# Side-chain substitutions in an antibody Fv against a Wallemia RlpA-like protein

The target was an RlpA-like protein double-psi beta-barrel domain-containing protein from the fungus Wallemia, and the binder was an antibody Fv of 225 residues. Every structure and binding effect described here was computed, and none was measured.

Target sequence: MFYKSIVVAAIASMVAAAPTQTGAPAAKRSADSYGNQATWYNAETGNRGACGQYLSNDDRFVAVGFGSPIPCGQWMGFNVNGVTSYGYVADKCAACANNHYDMSEALFTDLGSMPQGVLNDVWAWQLD

Starting design: VH: QVQLQESGPGLVKPSQTLSLTCSFSGFSGSSRSYDDGWIRQPSGKGLEWLAYIEPDGDTDYNPSLKSRLTISKDTSKNQVSLKITSVTAADTAVYFCARGTSTGLHYWGQGTLVTVSS VL: DIQMTQSTSSLSASVGDRVTITCRASQRINKNVAWYQQKPGKAVKLLIYYSFVLASGVPSRFSGSGSGTDYTLTISSLQQEDFATYFCQQNYDTSLTFGQGTKLEIK

Co-folded model of the target and the binder:
Amino acid sequence: MFYKSIVVAAIASMVAAAPTQTGAPAAKRSADSYGNQATWYNAETGNRGACGQYLSNDDRFVAVGFGSPIPCGQWMGFNVNGVTSYGYVADKCAACANNHYDMSEALFTDLGSMPQGVLNDVWAWQLD
Amino acid sequence: QVQLQESGPGLVKPSQTLSLTCSFSGFSGSSRSYDDGWIRQPSGKGLEWLAYIEPDGDTDYNPSLKSRLTISKDTSKNQVSLKITSVTAADTAVYFCARGTSTGLHYWGQGTLVTVSS
Amino acid sequence: DIQMTQSTSSLSASVGDRVTITCRASQRINKNVAWYQQKPGKAVKLLIYYSFVLASGVPSRFSGSGSGTDYTLTISSLQQEDFATYFCQQNYDTSLTFGQGTKLEIK
């Protein structure tokens, strides 16, 4: 169900993030990093993702590596070349290092084009 | 182009069962990636959520109406249906189907008016 | 059920105006708010989810904010096509509820 999957608990109560080109975080975001890599994948497998919900390519989310400390449901901001978009952690990616975010098609296309396949120099942060 | 189209009777007499069908077309992905649901709007009033059905068939209902509602889907026809039993004039509304994800209702039909009248 | 209240049922404005529509939840909902635009005879359009994230294809003049119980939708420079009814909706719990709607009318 929609709302069961968005229960990003009381963790993310106060974020109104405005992205920056310099990577300097706004006061309401954390775990800011740069030099990340983004890819995209087709999440419409017919099976639930690793965080327990069915995933549509129309939604904005990411898969993170199994070693990532970022929990399921965590909302994140991403910036590439001055363009910002947001997605939540909805899945896990076996091939992903901690600085690699495998994005839904909708999230990736906000930041680049699908034929690019890979976006580099990605800013990533967690929303409070 | 993606499209949702509601189909319903237009006019229903009190105490009868209202049956609605939503047909989906133009989606390139699997219908198993979405929750599908029904929302209604009485004339001049707000939106009221009625029911959802998940890809695996799990259902949720508006608790105030649950005893009268049944949502079902037919994946072979790309259709979702709603039944409302024992209708009264209070069930007169425009009925919308919608398709969405955990973030919200991304696609809506244009709505179909159902009038409950003797 | 979580009640969503839009205290203003109707708002008059002119093209070019900055408009703010408010929505209050009966309890804290952790930014689990979506905003929709409704025009007569048209499919309802999702504008914003998670309080501030723009849905695909939504112009950047739309923005959302808020936390806890108080949420807003802002249109920074109103266009002719923005005259419509706007609904907030909580998706914090399993019983989805909508605000009553705010009709934005031409002045």

Binder residues carry the prefix H: or L: for the heavy or light chain, and target residues have no prefix. Numbering runs sequentially along each chain and follows no antibody scheme.

The starting design set its heavy chain against a polar stretch of target loops. H:Y34 hydrogen-bonded to S56 and D58, while H:E54 and H:D56 formed salt bridges with R48. In CDR-H3, H:T101, H:S102 and H:T103 hydrogen-bonded to D59, and H:Y107 to D58. The light chain met a more hydrophobic surface on the strands, with L:Y49, L:Y50 and L:V53 around W75, and L:F52 against Y86 and L127. Both chains also touched the target's N-terminal residues. This design was the first running best.

Variant 1. The substitution was D to Y at position H:35 in CDR-H1, where the aspartate lay against F2 and hydrogen-bonded to its backbone. Predicted binding stayed about the same, and the starting design was kept. In a shifted pose, the tyrosine only grazed Y54, and H:S102 lost a hydrogen bond to Q53. These losses had no evident cost, suggesting that neither bond was essential.

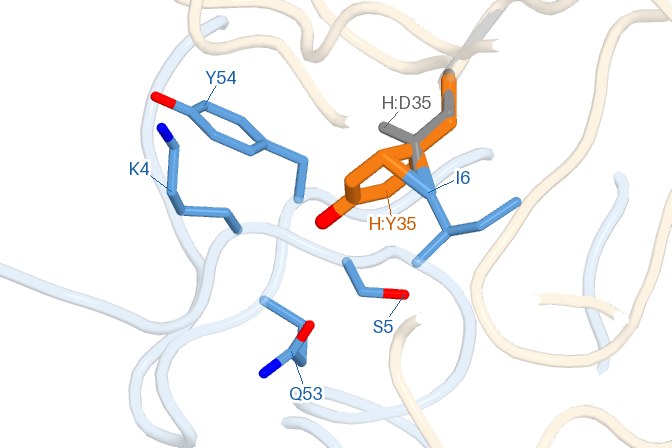
D to Y at H:35, with the old binder laid onto the new pose, the old side chain in gray, the new one in orange, and target residues K4, S5, I6, Q53 and Y54 in blue. Here and below, any dashes link polar atoms that lie close in one sampled model; the discussion ignores those that don't recur across predictions.

Variant 2. In CDR-H2, Y to H at position H:52 replaced a ring that rested on M1. The modelled interaction was essentially unchanged, so the tyrosine stayed. The smaller histidine made only faint contact with M1, the pose moved, and H:S102 gave up a hydrogen bond to Y88. Packing at the tip of the target chain probably contributed little.

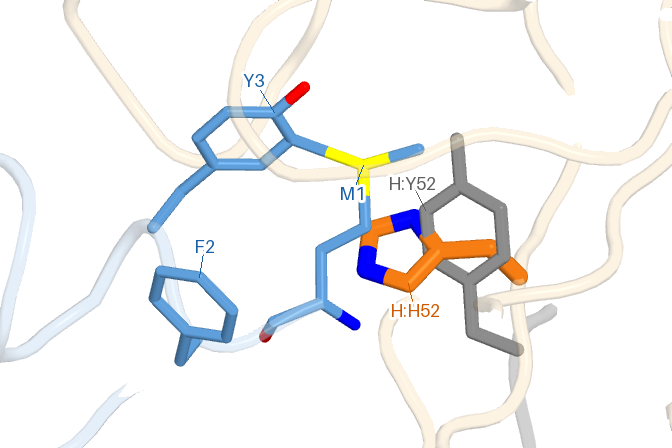
Y to H at H:52, shown with target residues M1, F2 and Y3.

Variant 3. G to N at position H:100 added a side chain to a CDR-H3 residue that lightly brushed F2. This variant was predicted to bind worse and was set aside. No reliable pose emerged, so its contacts could not be read. Glycine fits tight spaces and allows unusual backbone angles, and the loop may have needed either property.

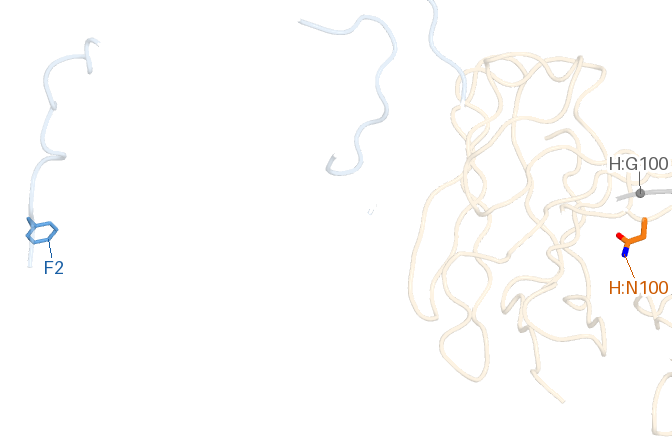
G to N at H:100, shown with target residue F2.

Variant 4. R to G at position H:32 removed a long, charged CDR-H1 side chain that skimmed T45, G46 and Y54. The prediction was level with the running best, which was retained. Glycine remained in marginal contact with G46 and Y54. The arginine had formed no salt bridge with the target, which may explain why it was dispensable.

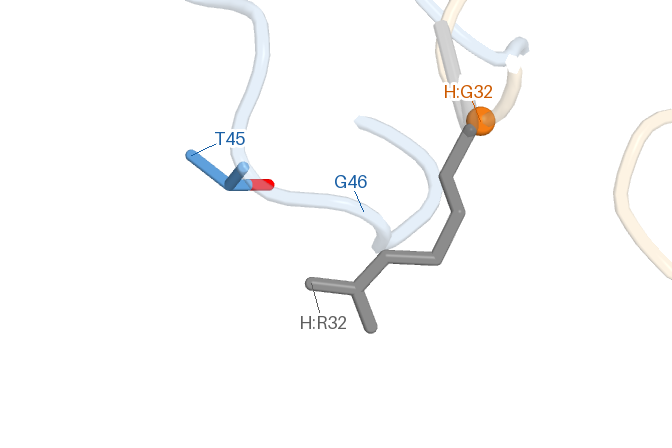
R to G at H:32, shown with target residues T45 and G46.

Variant 5. G to V at position H:100 put a branched hydrophobic residue in place of the glycine near F2. The modelled interaction got weaker, and the substitution was dropped. Again the binder could not be placed with confidence. Since polar and nonpolar replacements both did harm, size or backbone geometry was a likelier cause than polarity.

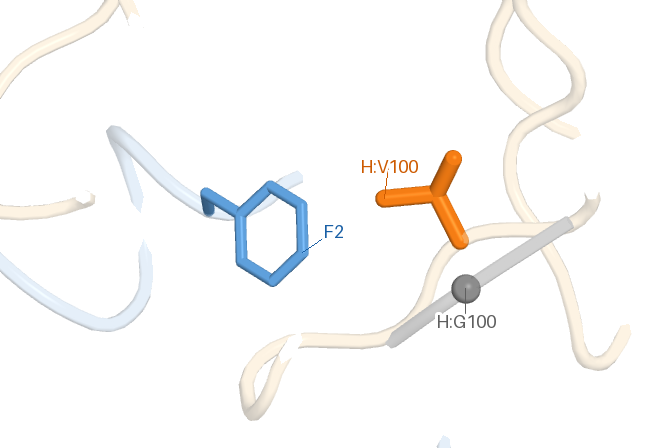
G to V at H:100, shown with target residue F2.

Variant 6. In CDR-L3, L to I at position L:96 exchanged a leucine lying against Y3 for its isomer. There was no appreciable change in predicted binding, and leucine was kept. The pose shifted, leaving isoleucine without a lasting target contact. Like other contacts with the N-terminus, the one with Y3 appeared expendable.

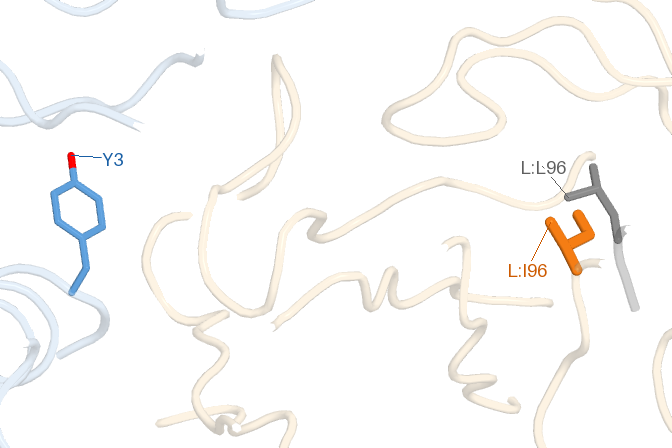
L to I at L:96, shown with target residue Y3.

Variant 7. L to Q at position L:54 introduced an amide in CDR-L2, where leucine scarcely reached R60. The variant was predicted to bind about as well as the running best and did not replace it. Glutamine touched R60 just as lightly. The position was probably too peripheral for this difference in polarity to matter.

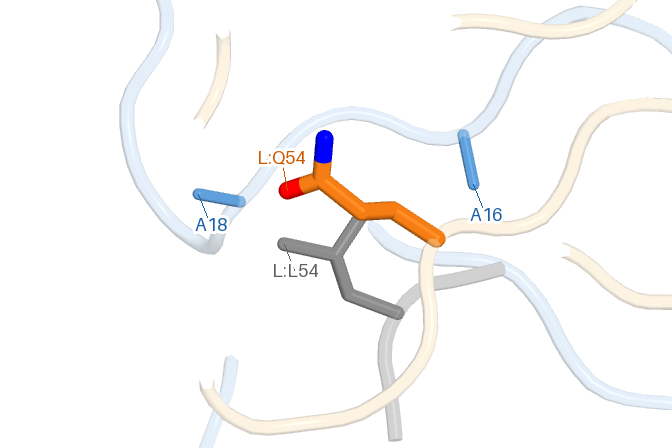
L to Q at L:54, shown with target residues A16 and A18.

Variant 8. F to L at position L:52 removed a CDR-L2 ring that sat against Y86 and L127. The modelled interaction held steady, and phenylalanine remained. In an altered pose, leucine kept the packing with Y86 but not with L127. A smaller hydrophobic side chain seemed sufficient here.

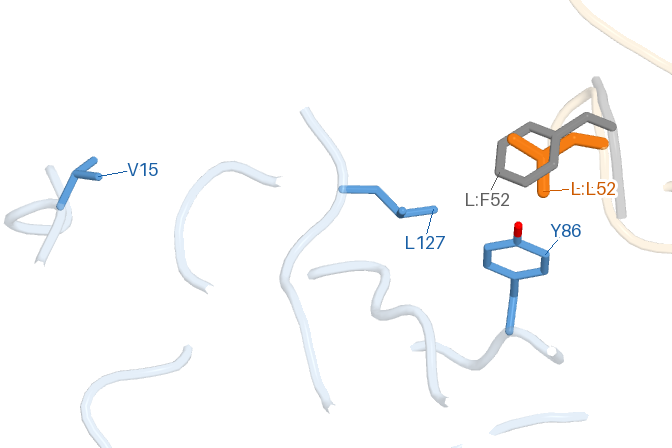
F to L at L:52, shown with target residues V15, Y86 and L127.

Variant 9. In CDR-L1, K to R at position L:31 replaced a lysine in glancing contact with A12. The variant was predicted to bind better and became the running best. The pose shifted and arginine hydrogen-bonded to the backbone of D128, the last target residue, while H:S102 lost its bond to Q53. Both side chains are positive, so the gain plausibly came from the reach and multiple hydrogen-bond donors of the guanidinium group.

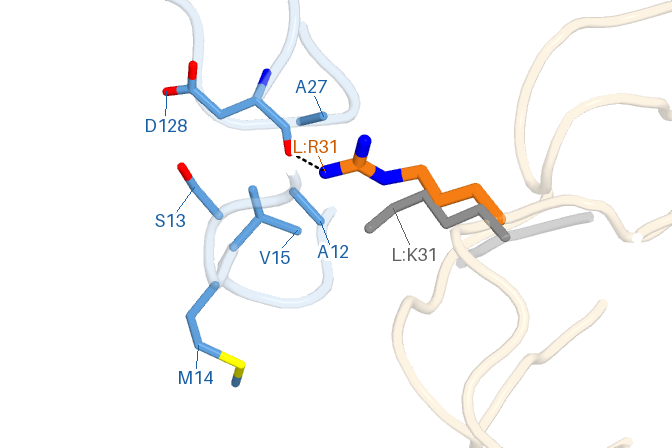
K to R at L:31, shown with target residues A12 to V15, A27 and D128.

Variant 10. With L:R31 carried forward, N to Y at position L:32 enlarged its neighbour, which had just brushed V8. The modelled interaction got weaker, so asparagine was retained. The binder moved, and tyrosine made only slight contact with W75. The ring may have disturbed the fit without gaining useful packing, though the contacts did not establish a cause.

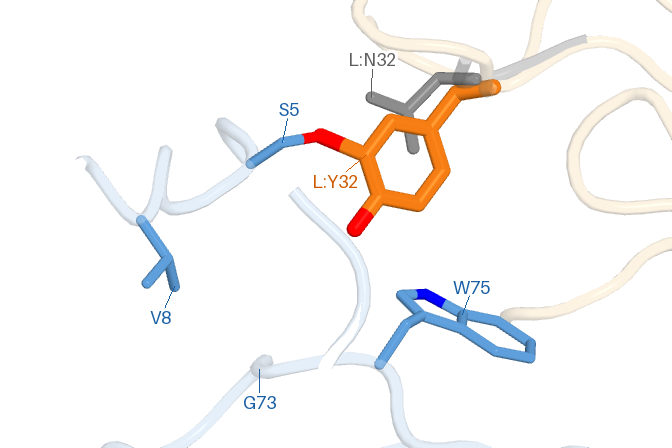
N to Y at L:32, shown with target residues S5, V8, G73 and W75.

Variant 11. G to N at position H:100 was now made in the design containing L:R31, where the glycine had no persistent target contact. This variant was predicted to bind far worse and was discarded. It yielded no dependable pose. So large a loss at a residue without steady contacts suggested a role in shaping CDR-H3, whose next residues faced D59.

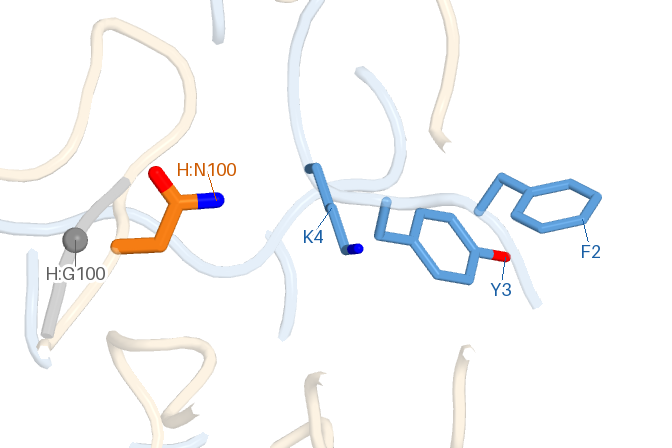
G to N at H:100, shown with target residues F2, Y3 and K4.

Variant 12. R to L at position L:31 exchanged the arginine bonded to the D128 backbone for a hydrophobic residue. A weaker modelled interaction followed, and arginine stayed. In the shifted pose, leucine merely grazed A27. Its side chain cannot donate a hydrogen bond, and lysine had not made this one either, supporting the inference that the link to D128 gave arginine its advantage.

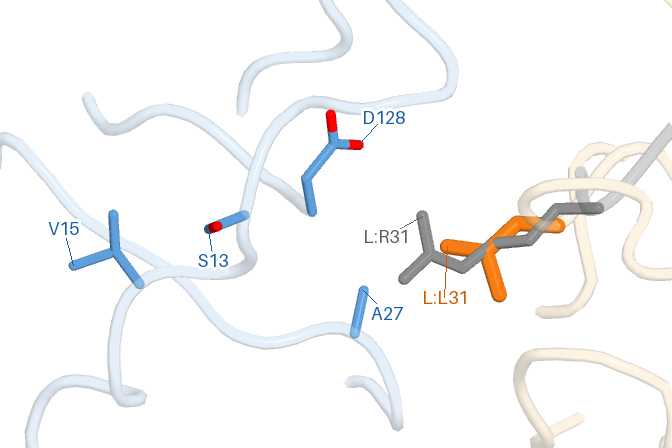
R to L at L:31, shown with target residues S13, V15, A27 and D128.

Variant 13. Y to K at position L:49 changed a framework tyrosine that, in the running best, leaned on W75 and hydrogen-bonded to R60. The variant was predicted to bind worse and was not kept. Lysine still lay against W75 and formed a salt bridge with D59, and H:S102 regained its bond to Q53 as the pose moved. However, the new positive charge sat close to R60. Repulsion, together with the loss of the ring and its hydrogen bond, probably outweighed the added contacts.

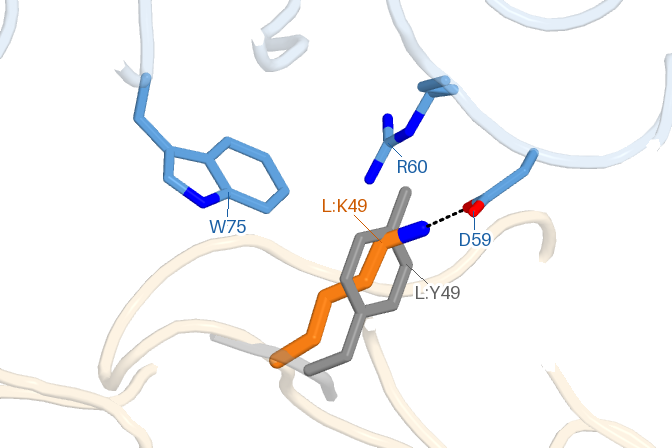
Y to K at L:49, shown with target residues D59, R60 and W75.

Variant 14. In CDR-H3, H to Y at position H:106 replaced a histidine that hydrogen-bonded to D59. The modelled interaction got stronger, making this the running best. Tyrosine also bonded to D59, and it packed against both D58 and D59. The pose shifted, costing H:T101 its packing with D59 and H:S102 its bond to Y88. The larger ring likely helped by covering more of the acidic loop while preserving the polar contact.

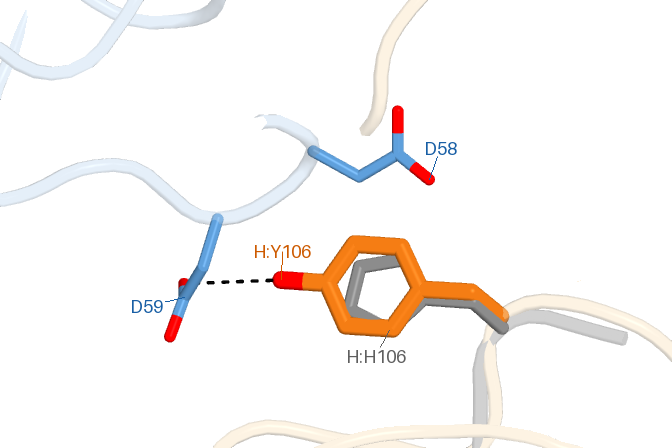
H to Y at H:106, shown with target residues D58 and D59.

Variant 15. With L:R31 and H:Y106 in place, S to F at position H:102 replaced a serine by then only loosely touching Q53 and Y88. The variant was predicted to bind worse, and serine was kept. Phenylalanine packed against both residues in a shifted pose, and H:S30 gained a backbone hydrogen bond to E44. These added contacts did not explain the loss, although the bulky ring may have strained the loop.

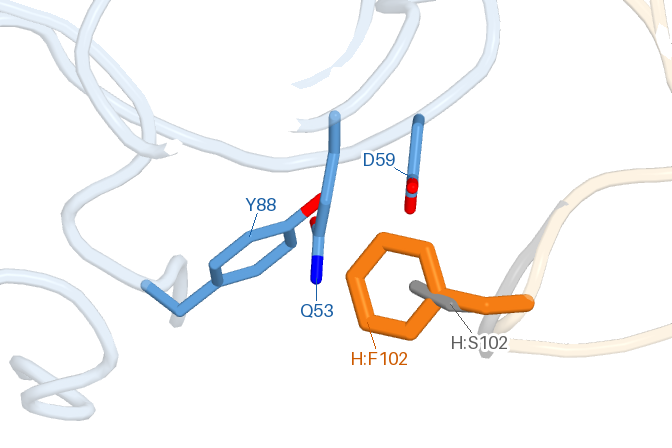
S to F at H:102, shown with target residues Q53, D59 and Y88.

The best design overall was variant 14, which combined K to R at position L:31 with H to Y at position H:106. It was predicted to bind far better than the starting design, and its interface was modelled with moderate confidence.

Final design: VH: QVQLQESGPGLVKPSQTLSLTCSFSGFSGSSRSYDDGWIRQPSGKGLEWLAYIEPDGDTDYNPSLKSRLTISKDTSKNQVSLKITSVTAADTAVYFCARGTSTGLYYWGQGTLVTVSS VL: DIQMTQSTSSLSASVGDRVTITCRASQRINRNVAWYQQKPGKAVKLLIYYSFVLASGVPSRFSGSGSGTDYTLTISSLQQEDFATYFCQQNYDTSLTFGQGTKLEIK

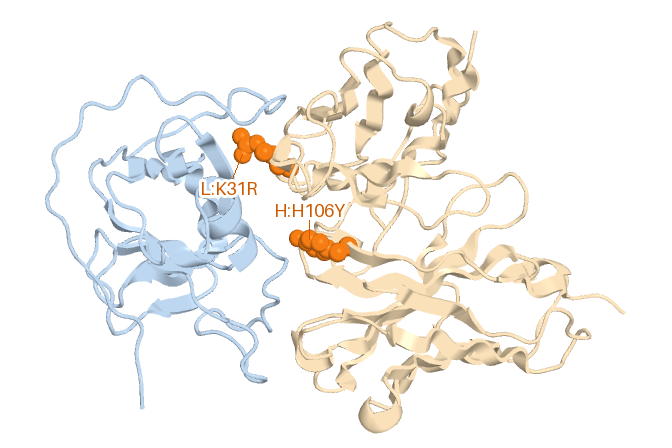
The whole final complex, with the target in pale blue, the binder in pale orange, and the substituted side chains L:R31 and H:Y106 as orange spheres.

Taken together, the predictions favored hydroxyl-bearing side chains around the target's acidic loop: H:Y34 and H:Y107 at D58, H:T101 and H:T103 at D59, and H:Y106 across both. The best design also kept acidic H:E54 and H:D56 opposite R48. Of these positions, only H:106 was varied, so the roles of the others rested on modelled contacts. On the light chain, the predictions favored arginine at L:31 to reach the D128 backbone, and tyrosine at L:49 to bond with R60 and join L:Y50 against W75. Either phenylalanine or leucine served at L:52 against Y86.

The predictions disfavored replacing glycine at H:100, placing lysine beside R60 at L:49, and adding large rings at L:32 or H:102. They gave little weight to contacts with the target's first few residues, which were absent from the final interface.